The target was a bacterial thioesterase.

Target sequence: MFDDAAYHMLYSVFGWTGSSDNENRIAWADVQHTIDYKAEVSAGDILEIEAKLTKIGNKSITIYYEMKNIGNNEVAATLQVISVLFDLQTRESVVISEDLKDLASKHFR

Starting nanobody, numbered sequentially along the chain: QVQLVESGGGLVQPGRSLRLSCAASGYILSNGLIAWYRQAPGKQRELVASIFGNFPPYYADSVKGRFTISRDNGKNTVYLQMNSLKPEDTAVYYCNVALINYWGQGTQVTVSS

Computed backbone of the complex, before any changes:
Amino acid sequence: MFDDAAYHMLYSVFGWTGSSDNENRIAWADVQHTIDYKAEVSAGDILEIEAKLTKIGNKSITIYYEMKNIGNNEVAATLQVISVLFDLQTRESVVISEDLKDLASKHFR
Amino acid sequence: QVQLVESGGGLVQPGRSLRLSCAASGYILSNGLIAWYRQAPGKQRELVASIFGNFPPYYADSVKGRFTISRDNGKNTVYLQMNSLKPEDTAVYYCNVALINYWGQGTQVTVSS
Repeated sequence: MFDDAAYHMLYSVFGWTGSSDNENRIAWADVQHTIDYKAEVSAGDILEIEAKLTKIGNKSITIYYEMKNIGNNEVAATLQVISVLFDLQTRESVVISEDLKDLASKHFR
Repeated sequence: QVQLVESGGGLVQPGRSLRLSCAASGYILSNGLIAWYRQAPGKQRELVASIFGNFPPYYADSVKGRFTISRDNGKNTVYLQMNSLKPEDTAVYYCNVALINYWGQGTQVTVSS
């Protein structure tokens, strides 16, 4: 049984990448989430999330998250998020600049 | 309509501290990947630190343990706390909003005895 707390943590990380308060014209739009539930999480467990960039494409990034239970060092869940850079006014995807690719590859490693 | 204003640079002695500010208007910094870069005379611009949402910040090896990036969403401002400054930290420091490839005009930091 997967705990509501684990859902809240995954949703908080996911909401961050998608930017729910987006007054900006250019933003990330999450286009795919893949969640794999590995182990049960009980109330009171302490969870940590590790993240890394696994792919950077022409208009997208893929970030992989691992949620670990600190008490037993088990992976509780994994989340893969694919996000596309989007112009919200034209409703078209946008090519990721070379500067953004470089920064993202460093920041998310 | 986007504006980034860097401030907080100056002349300081080695070992001292400075805090840089990058205040934004026309862009909400909490939604973005925000970076500090620096450029010393005659050198290429280099990434110093970056912040994105609740992700751990990134720091270049040359500044790890000395510099701290942070964000105040209420003021729409990103900070770079620079401790234990060295002469090699002398540069113009730029704030960058990566998603829109927008740069401030920079603030000079000079570390000299």

Every structure and every effect on binding described here came from computation rather than experiment.

## Variant 1: S50→N and I51→V

In the binder's CDR2, S50 hydrogen-bonded to H107 on a target helix, and I51 grazed the same histidine. The predicted verdict on S50→N with I51→V was a loss. The variant could not be placed reliably on the target. Asparagine may have been too long to reproduce serine's hydrogen bond, though the two changes were not separated.

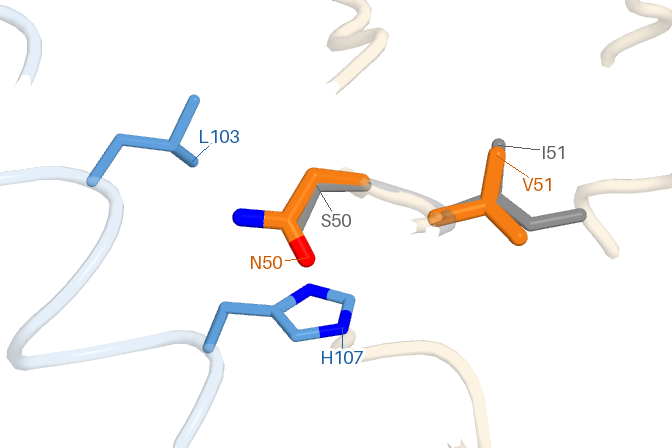
S50→N and I51→V near target L103 and H107, with the variant laid onto the earlier pose, old side chains in gray, new ones in orange and target residues in blue. Each close-up shows one of several predicted models, with close polar atoms joined by dashes; some don't hold up in repeat predictions, and the text doesn't count them.

## Variant 2: F55→V

The CDR2 residue F55 lay against target A51, I63, Y65 and F108. With valine swapped in, the nanobody was predicted to bind much like the starting design. The pose shifted and V55 reached only A51, which suggested that the ring's broader hydrophobic contact was dispensable.

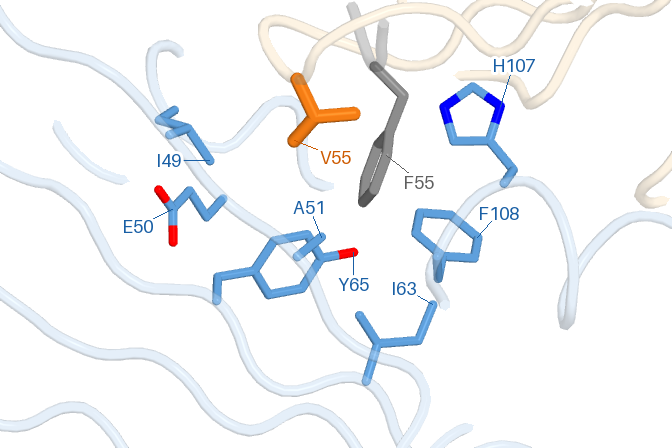
F55→V with target A51, I63, Y65 and F108.

## Variant 3: Y27→F and F52→I

Y27 in CDR1 rested on the target loop residue N24, while F52 in CDR2 met target W16, H107 and F108. When Y27→F and F52→I were introduced, modelled binding weakened. No dependable pose emerged. A branched isoleucine may have fitted poorly among the target's rings, but the missing tyrosine hydroxyl could also have mattered.

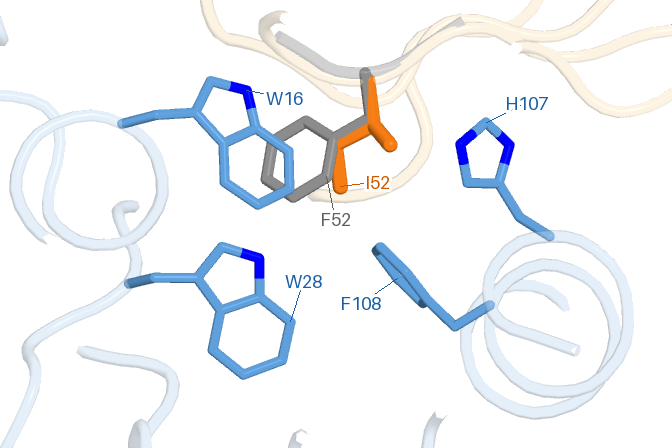
F52→I laid onto the earlier pose, with target W16, W28, H107 and F108.

## Variant 4: F52→Y

This change added a hydroxyl to the binder ring that touched target W16, H107 and F108. Its computed effect on binding was neutral, and it was not kept. Y52 held on to H107 and F108 and traded W16 for W28. Binder N31 gained contact and a hydrogen bond with target N22, and binder L99 reached target L85. The site seemed to accept either aromatic ring.

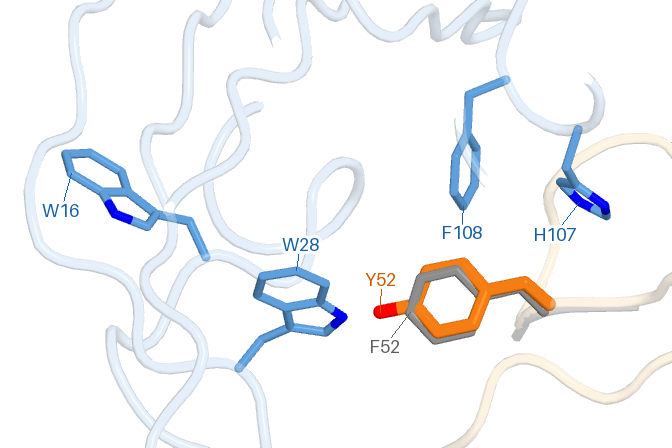
F52→Y with target W16, W28, H107 and F108.

## Variant 5: S50→T

Threonine replaced the binder serine that hydrogen-bonded to target H107. The change compromised predicted affinity. The variant's position on the target was uncertain. Since threonine retains a hydroxyl, its extra methyl group probably crowded the site or turned that hydroxyl away.

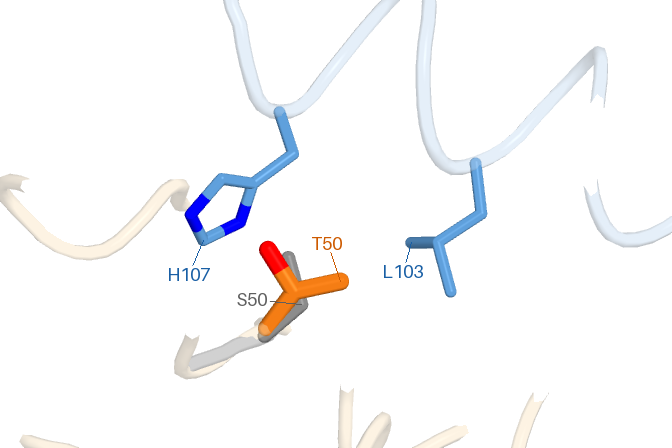
S50→T laid onto the earlier pose, with target L103 and H107.

## Variant 6: F55→I

Isoleucine replaced the binder ring lying against target A51, I63, Y65 and F108. The predicted verdict was neutral, so the starting design remained the best so far. The pose moved, leaving I55 against H107 and F108. As with valine, the binder appeared able to settle differently around a smaller hydrophobic residue.

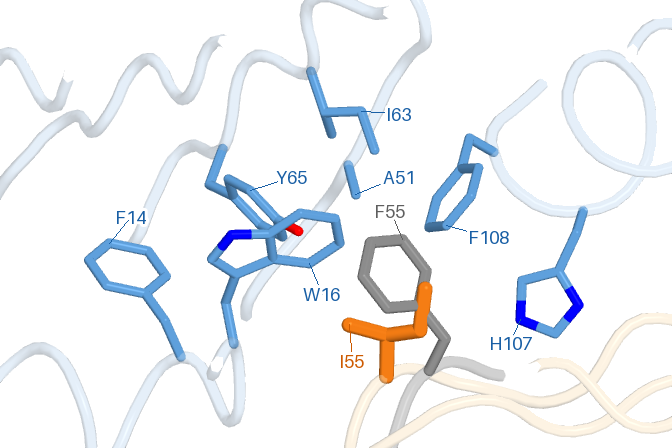
F55→I with target A51, I63, Y65, H107 and F108.

## Variant 7: A35→G

A35, at the end of CDR1, touched L103 on a target helix. Swapping in glycine gave a weaker predicted binder. No reliable complex was obtained. Removing the methyl group may have cost a small hydrophobic contact or loosened the binder's backbone.

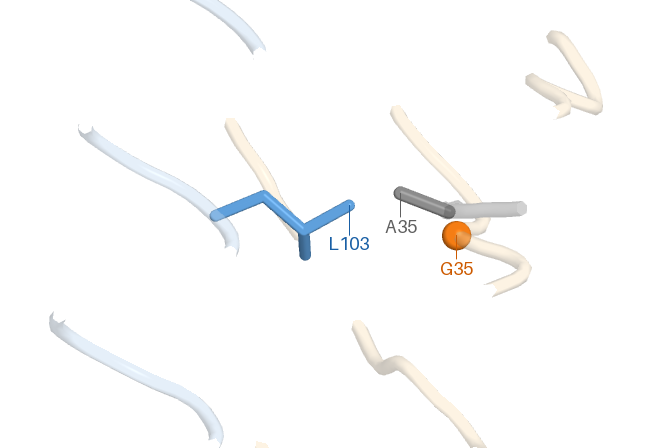
A35→G with target L103.

## Variant 8: A98→F

A98 in CDR3 made only glancing contact with target L100 and L103. Once phenylalanine was introduced, predicted binding weakened. The model found no convincing placement for the variant. Although the neighbouring leucines were hydrophobic, there was probably too little room beside them for a ring.

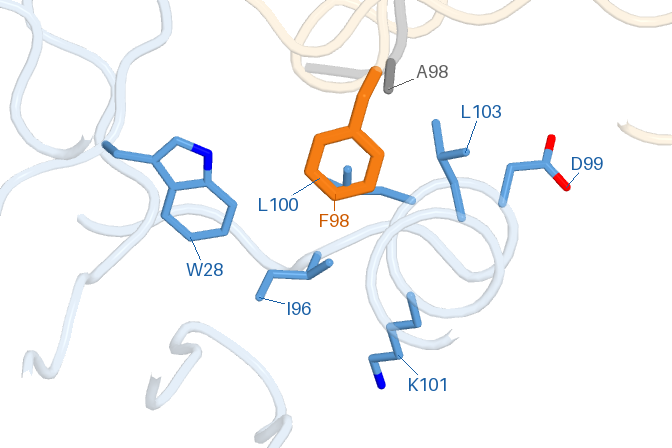
A98→F laid onto the earlier pose, with target W28, L100 and L103 among the residues drawn.

## Variant 9: L99→D

The CDR3 residue L99 leaned on W28, in a target strand. The computed effect of L99→D on binding was favorable, and this variant became the best design so far. Binder D99 hydrogen-bonded to W28, while binder F52 also reached W28 and binder N31 met target N22. Tryptophan offers an NH donor as well as a hydrophobic face, and a carboxylate acceptor likely anchored CDR3 more precisely than leucine had.

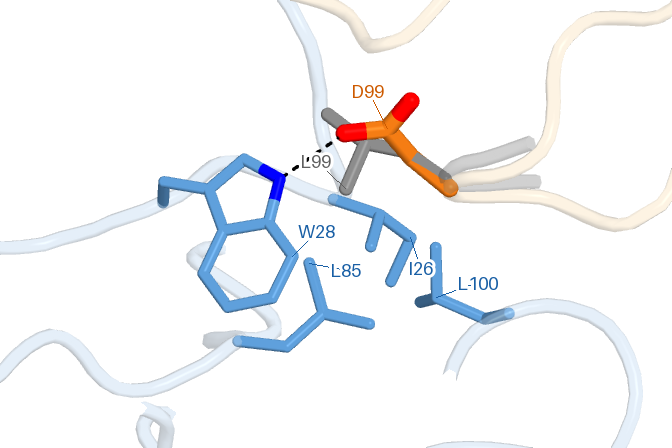
L99→D with target I26, W28, L85 and L100.

## Variant 10: I28→T

In the best design so far, I28 of CDR1 touched target E23 and made a backbone hydrogen bond to target N24. The I28→T change left predicted affinity about the same and was not carried forward. T28 kept the hydrogen bond, but the E23 contact disappeared, as did that between binder N31 and target N22. The backbone seemed to matter more here than the side chain.

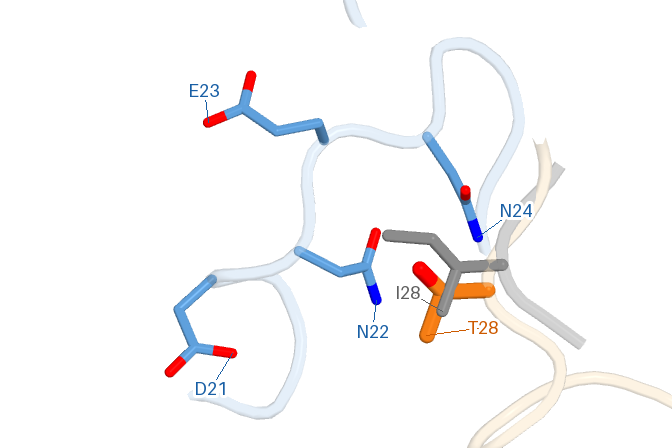
I28→T with target D21, N22, E23 and N24.

## Variant 11: S50→G and P56→Y

Both CDR2 residues hydrogen-bonded to target H107, P56 through its backbone. The predicted verdict on S50→G with P56→Y was a large loss. No trustworthy pose was found. Glycine removed the serine hydroxyl, and replacing proline with a bulky tyrosine may have reshaped the loop, so either change could have disturbed the hold on H107.

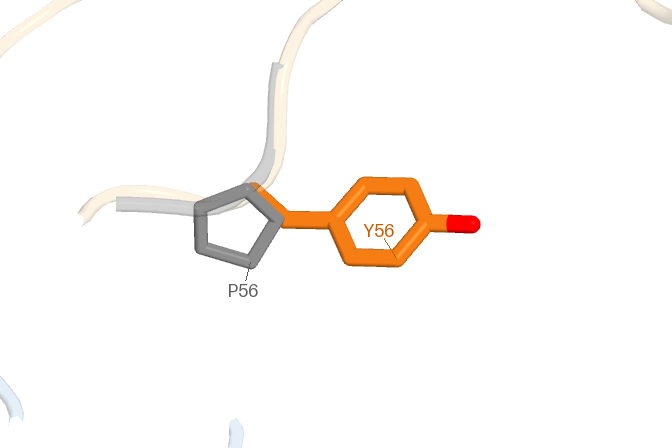
P56→Y laid onto the earlier pose, with no target residue close enough to draw.

## Variant 12: I51→L

Binder I51 only brushed target H107. With leucine swapped in, the nanobody was expected to bind like the best design so far, which stayed unchanged. L51 was just as peripheral. Binder L33 exchanged target H107 for L100, and binder F52 reached target I61. The similar side chain apparently caused only minor repacking.

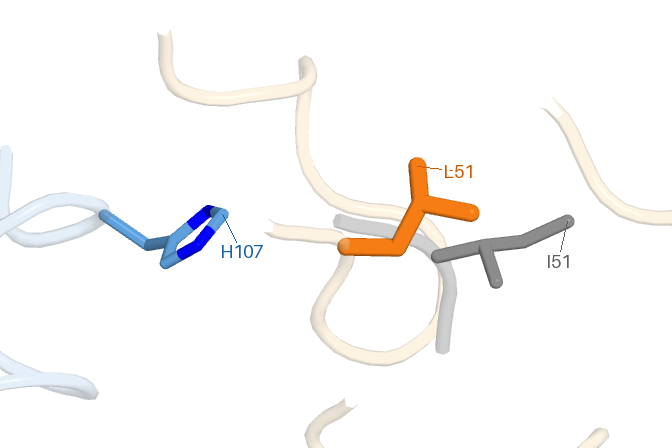
I51→L with target H107.

## Variant 13: N31→D and A98→L

N31 in CDR1 touched and hydrogen-bonded to target N22, and binder A98 skimmed target L100 and L103. When N31→D and A98→L were introduced, modelled binding weakened sharply. The complex could not be predicted with confidence. Aspartate put a negative charge near a target loop containing D21 and E23, while leucine may have crowded position 98, as phenylalanine seemed to. Either could have been responsible.

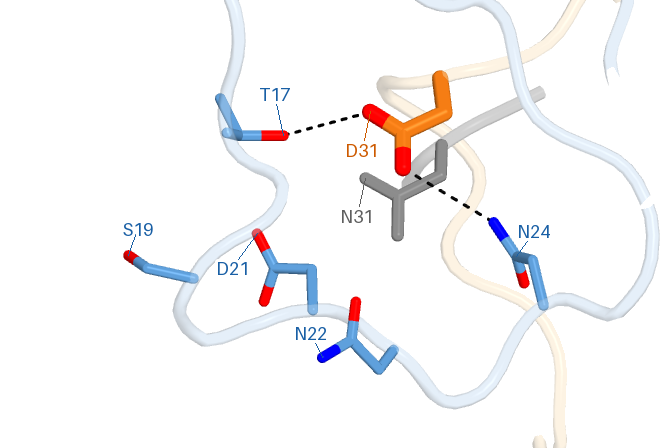
N31→D with target T17, S19, D21, N22 and N24.

## Variant 14: F52→L and D99→W

Binder F52 lay against target W28, H107 and F108, and binder D99 hydrogen-bonded to W28. The predicted effect of F52→L with D99→W was strongly detrimental. The pose shifted, L52 retained only H107, and W99 touched target W28, L100 and A104 without the hydrogen bond. Binder I28 lost its backbone bond to target N24, binder N31 left N22, and binder Y58 left H107. The added bulk evidently did not make up for these losses, though neither change could be blamed alone.

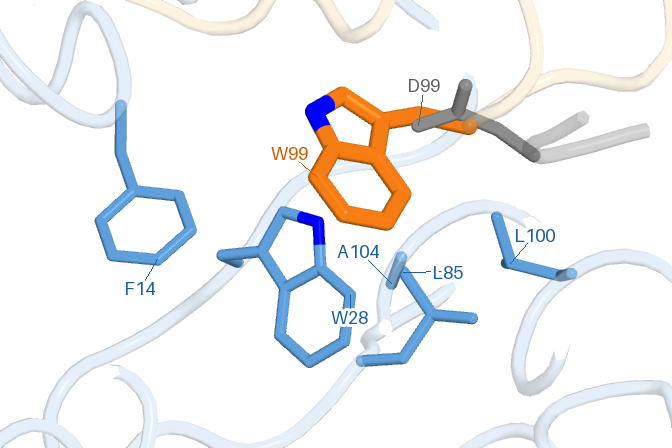
D99→W with target F14, W28, L85, L100 and A104.

## Variant 15: G53→F and P56→S

In CDR2, G53 had no consistent contact with the target, and the P56 backbone hydrogen-bonded to target H107. Together, G53→F and P56→S boosted predicted affinity, and both joined L99→D in the best design so far.

F53 settled against the target strand residues W28, I61 and I63, and S56 preserved the backbone bond. Binder F52 gained target L53 and I61, and binder L33 moved from target H107 to L100. The contacts of binder N31 with target N22 and binder A35 with target L103 were lost. The new ring plausibly covered a hydrophobic patch that glycine could not reach, and serine may have let the loop adjust, but neither change was tested alone.

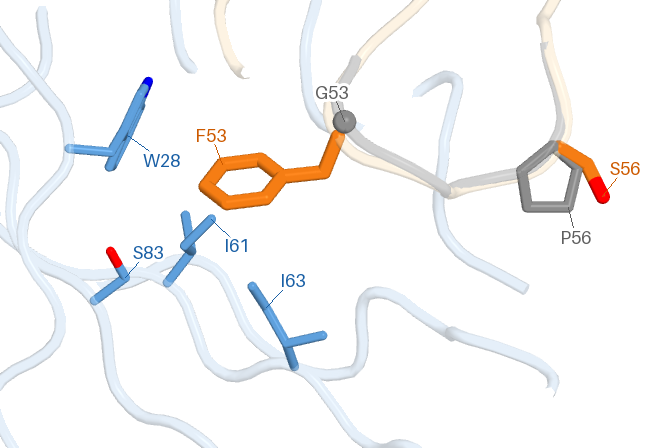
G53→F and P56→S with target W28, I61, I63 and S83, the old binder laid onto the new pose.

## Variant 16: F53→L and N54→S

Binder F53 covered target W28, I61 and I63, and binder N54 touched target W16. The predicted verdict on F53→L with N54→S was a loss. Binder L53 no longer reached W28 and only grazed the isoleucines, whereas S54 still met W16. This pointed to the missing ring as the likelier cause, without isolating it.

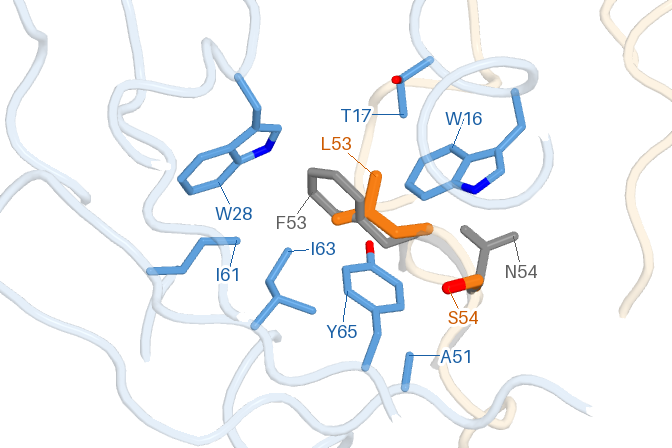
F53→L and N54→S with target W16, W28, I61 and I63 among the residues drawn.

## Variant 17: N96→D

N96, at the base of CDR3, had slight contact with target L103. Swapping in aspartate produced a far weaker predicted binder. Its pose was unreliable. So light a contact did not explain the size of the loss, although a partly buried charge beside the leucine might have been costly.

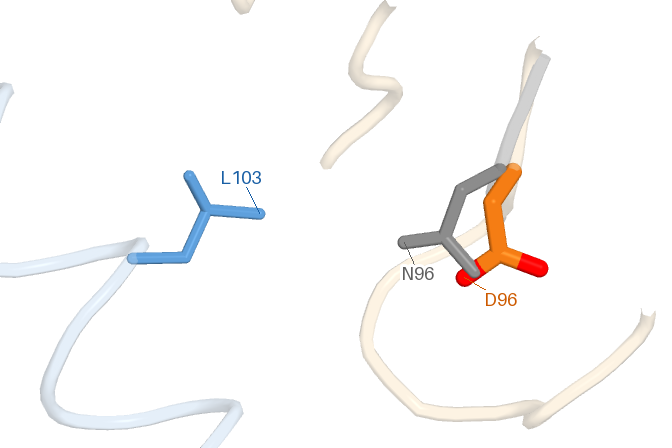
N96→D laid onto the earlier pose, with target L103.

## Variant 18: G26→Q

G26 in CDR1 sat at the fringe of the interface, just reaching target N24. When glutamine was introduced, predicted binding stayed about the same, and the change was not kept. Q26 made equally faint contact, probably because its side chain faced solvent.

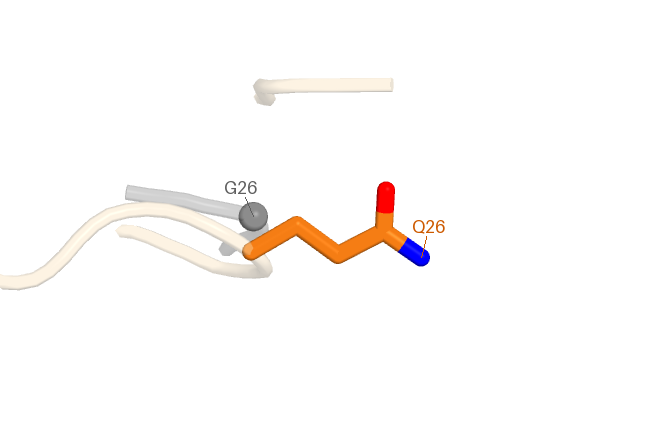
G26→Q, with no target residue close enough to draw.

## The overall best design

Variant 15, carrying G53→F, P56→S and L99→D, was the best design overall. It was predicted to bind far better than the starting nanobody, with moderate confidence in the modelled interface.

Final sequence: QVQLVESGGGLVQPGRSLRLSCAASGYILSNGLIAWYRQAPGKQRELVASIFFNFSPYYADSVKGRFTISRDNGKNTVYLQMNSLKPEDTAVYYCNVADINYWGQGTQVTVSS

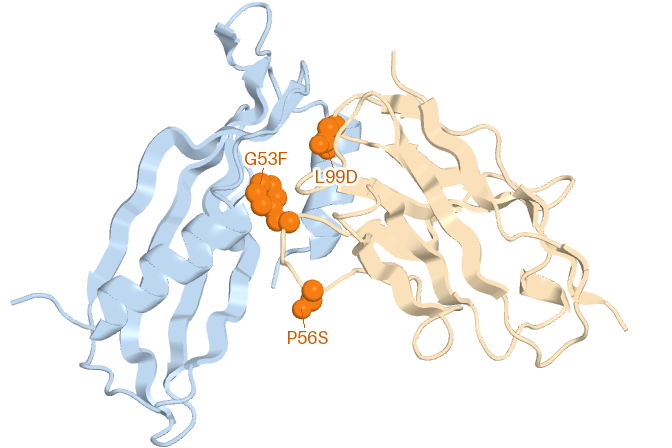
The whole final complex, with the target in pale blue, the binder in pale orange and side chains that differ from the start as orange spheres.

## What the predictions favored

The predictions favored a binder that engaged both H107 and W28 of the target. H107 took hydrogen bonds from a small serine at binder position 50 and from the backbone at 56. W28 suited an aspartate acceptor at binder position 99. Aromatic rings at binder positions 52 and 53 covered the hydrophobic surface around target W28, L53, I61 and I63, although the evidence for needing them came from paired changes.

Around this core, binder L33 and L47 lay against target L103, binder Y58 met target K106, binder I100 met target I26, and the backbone at binder position 28 bonded to target N24. Binder positions 26, 28, 51 and 55 tolerated the single changes tried, without predicted gain.

The predictions argued against replacing binder S50, even with threonine, trimming A35 to glycine, enlarging A98 or putting a negative charge at position 96. Added bulk accompanied a predicted gain where it reached the target's hydrophobic strands, and losses where it was placed at binder positions 98 and 99, near the helix bearing target L100 and L103.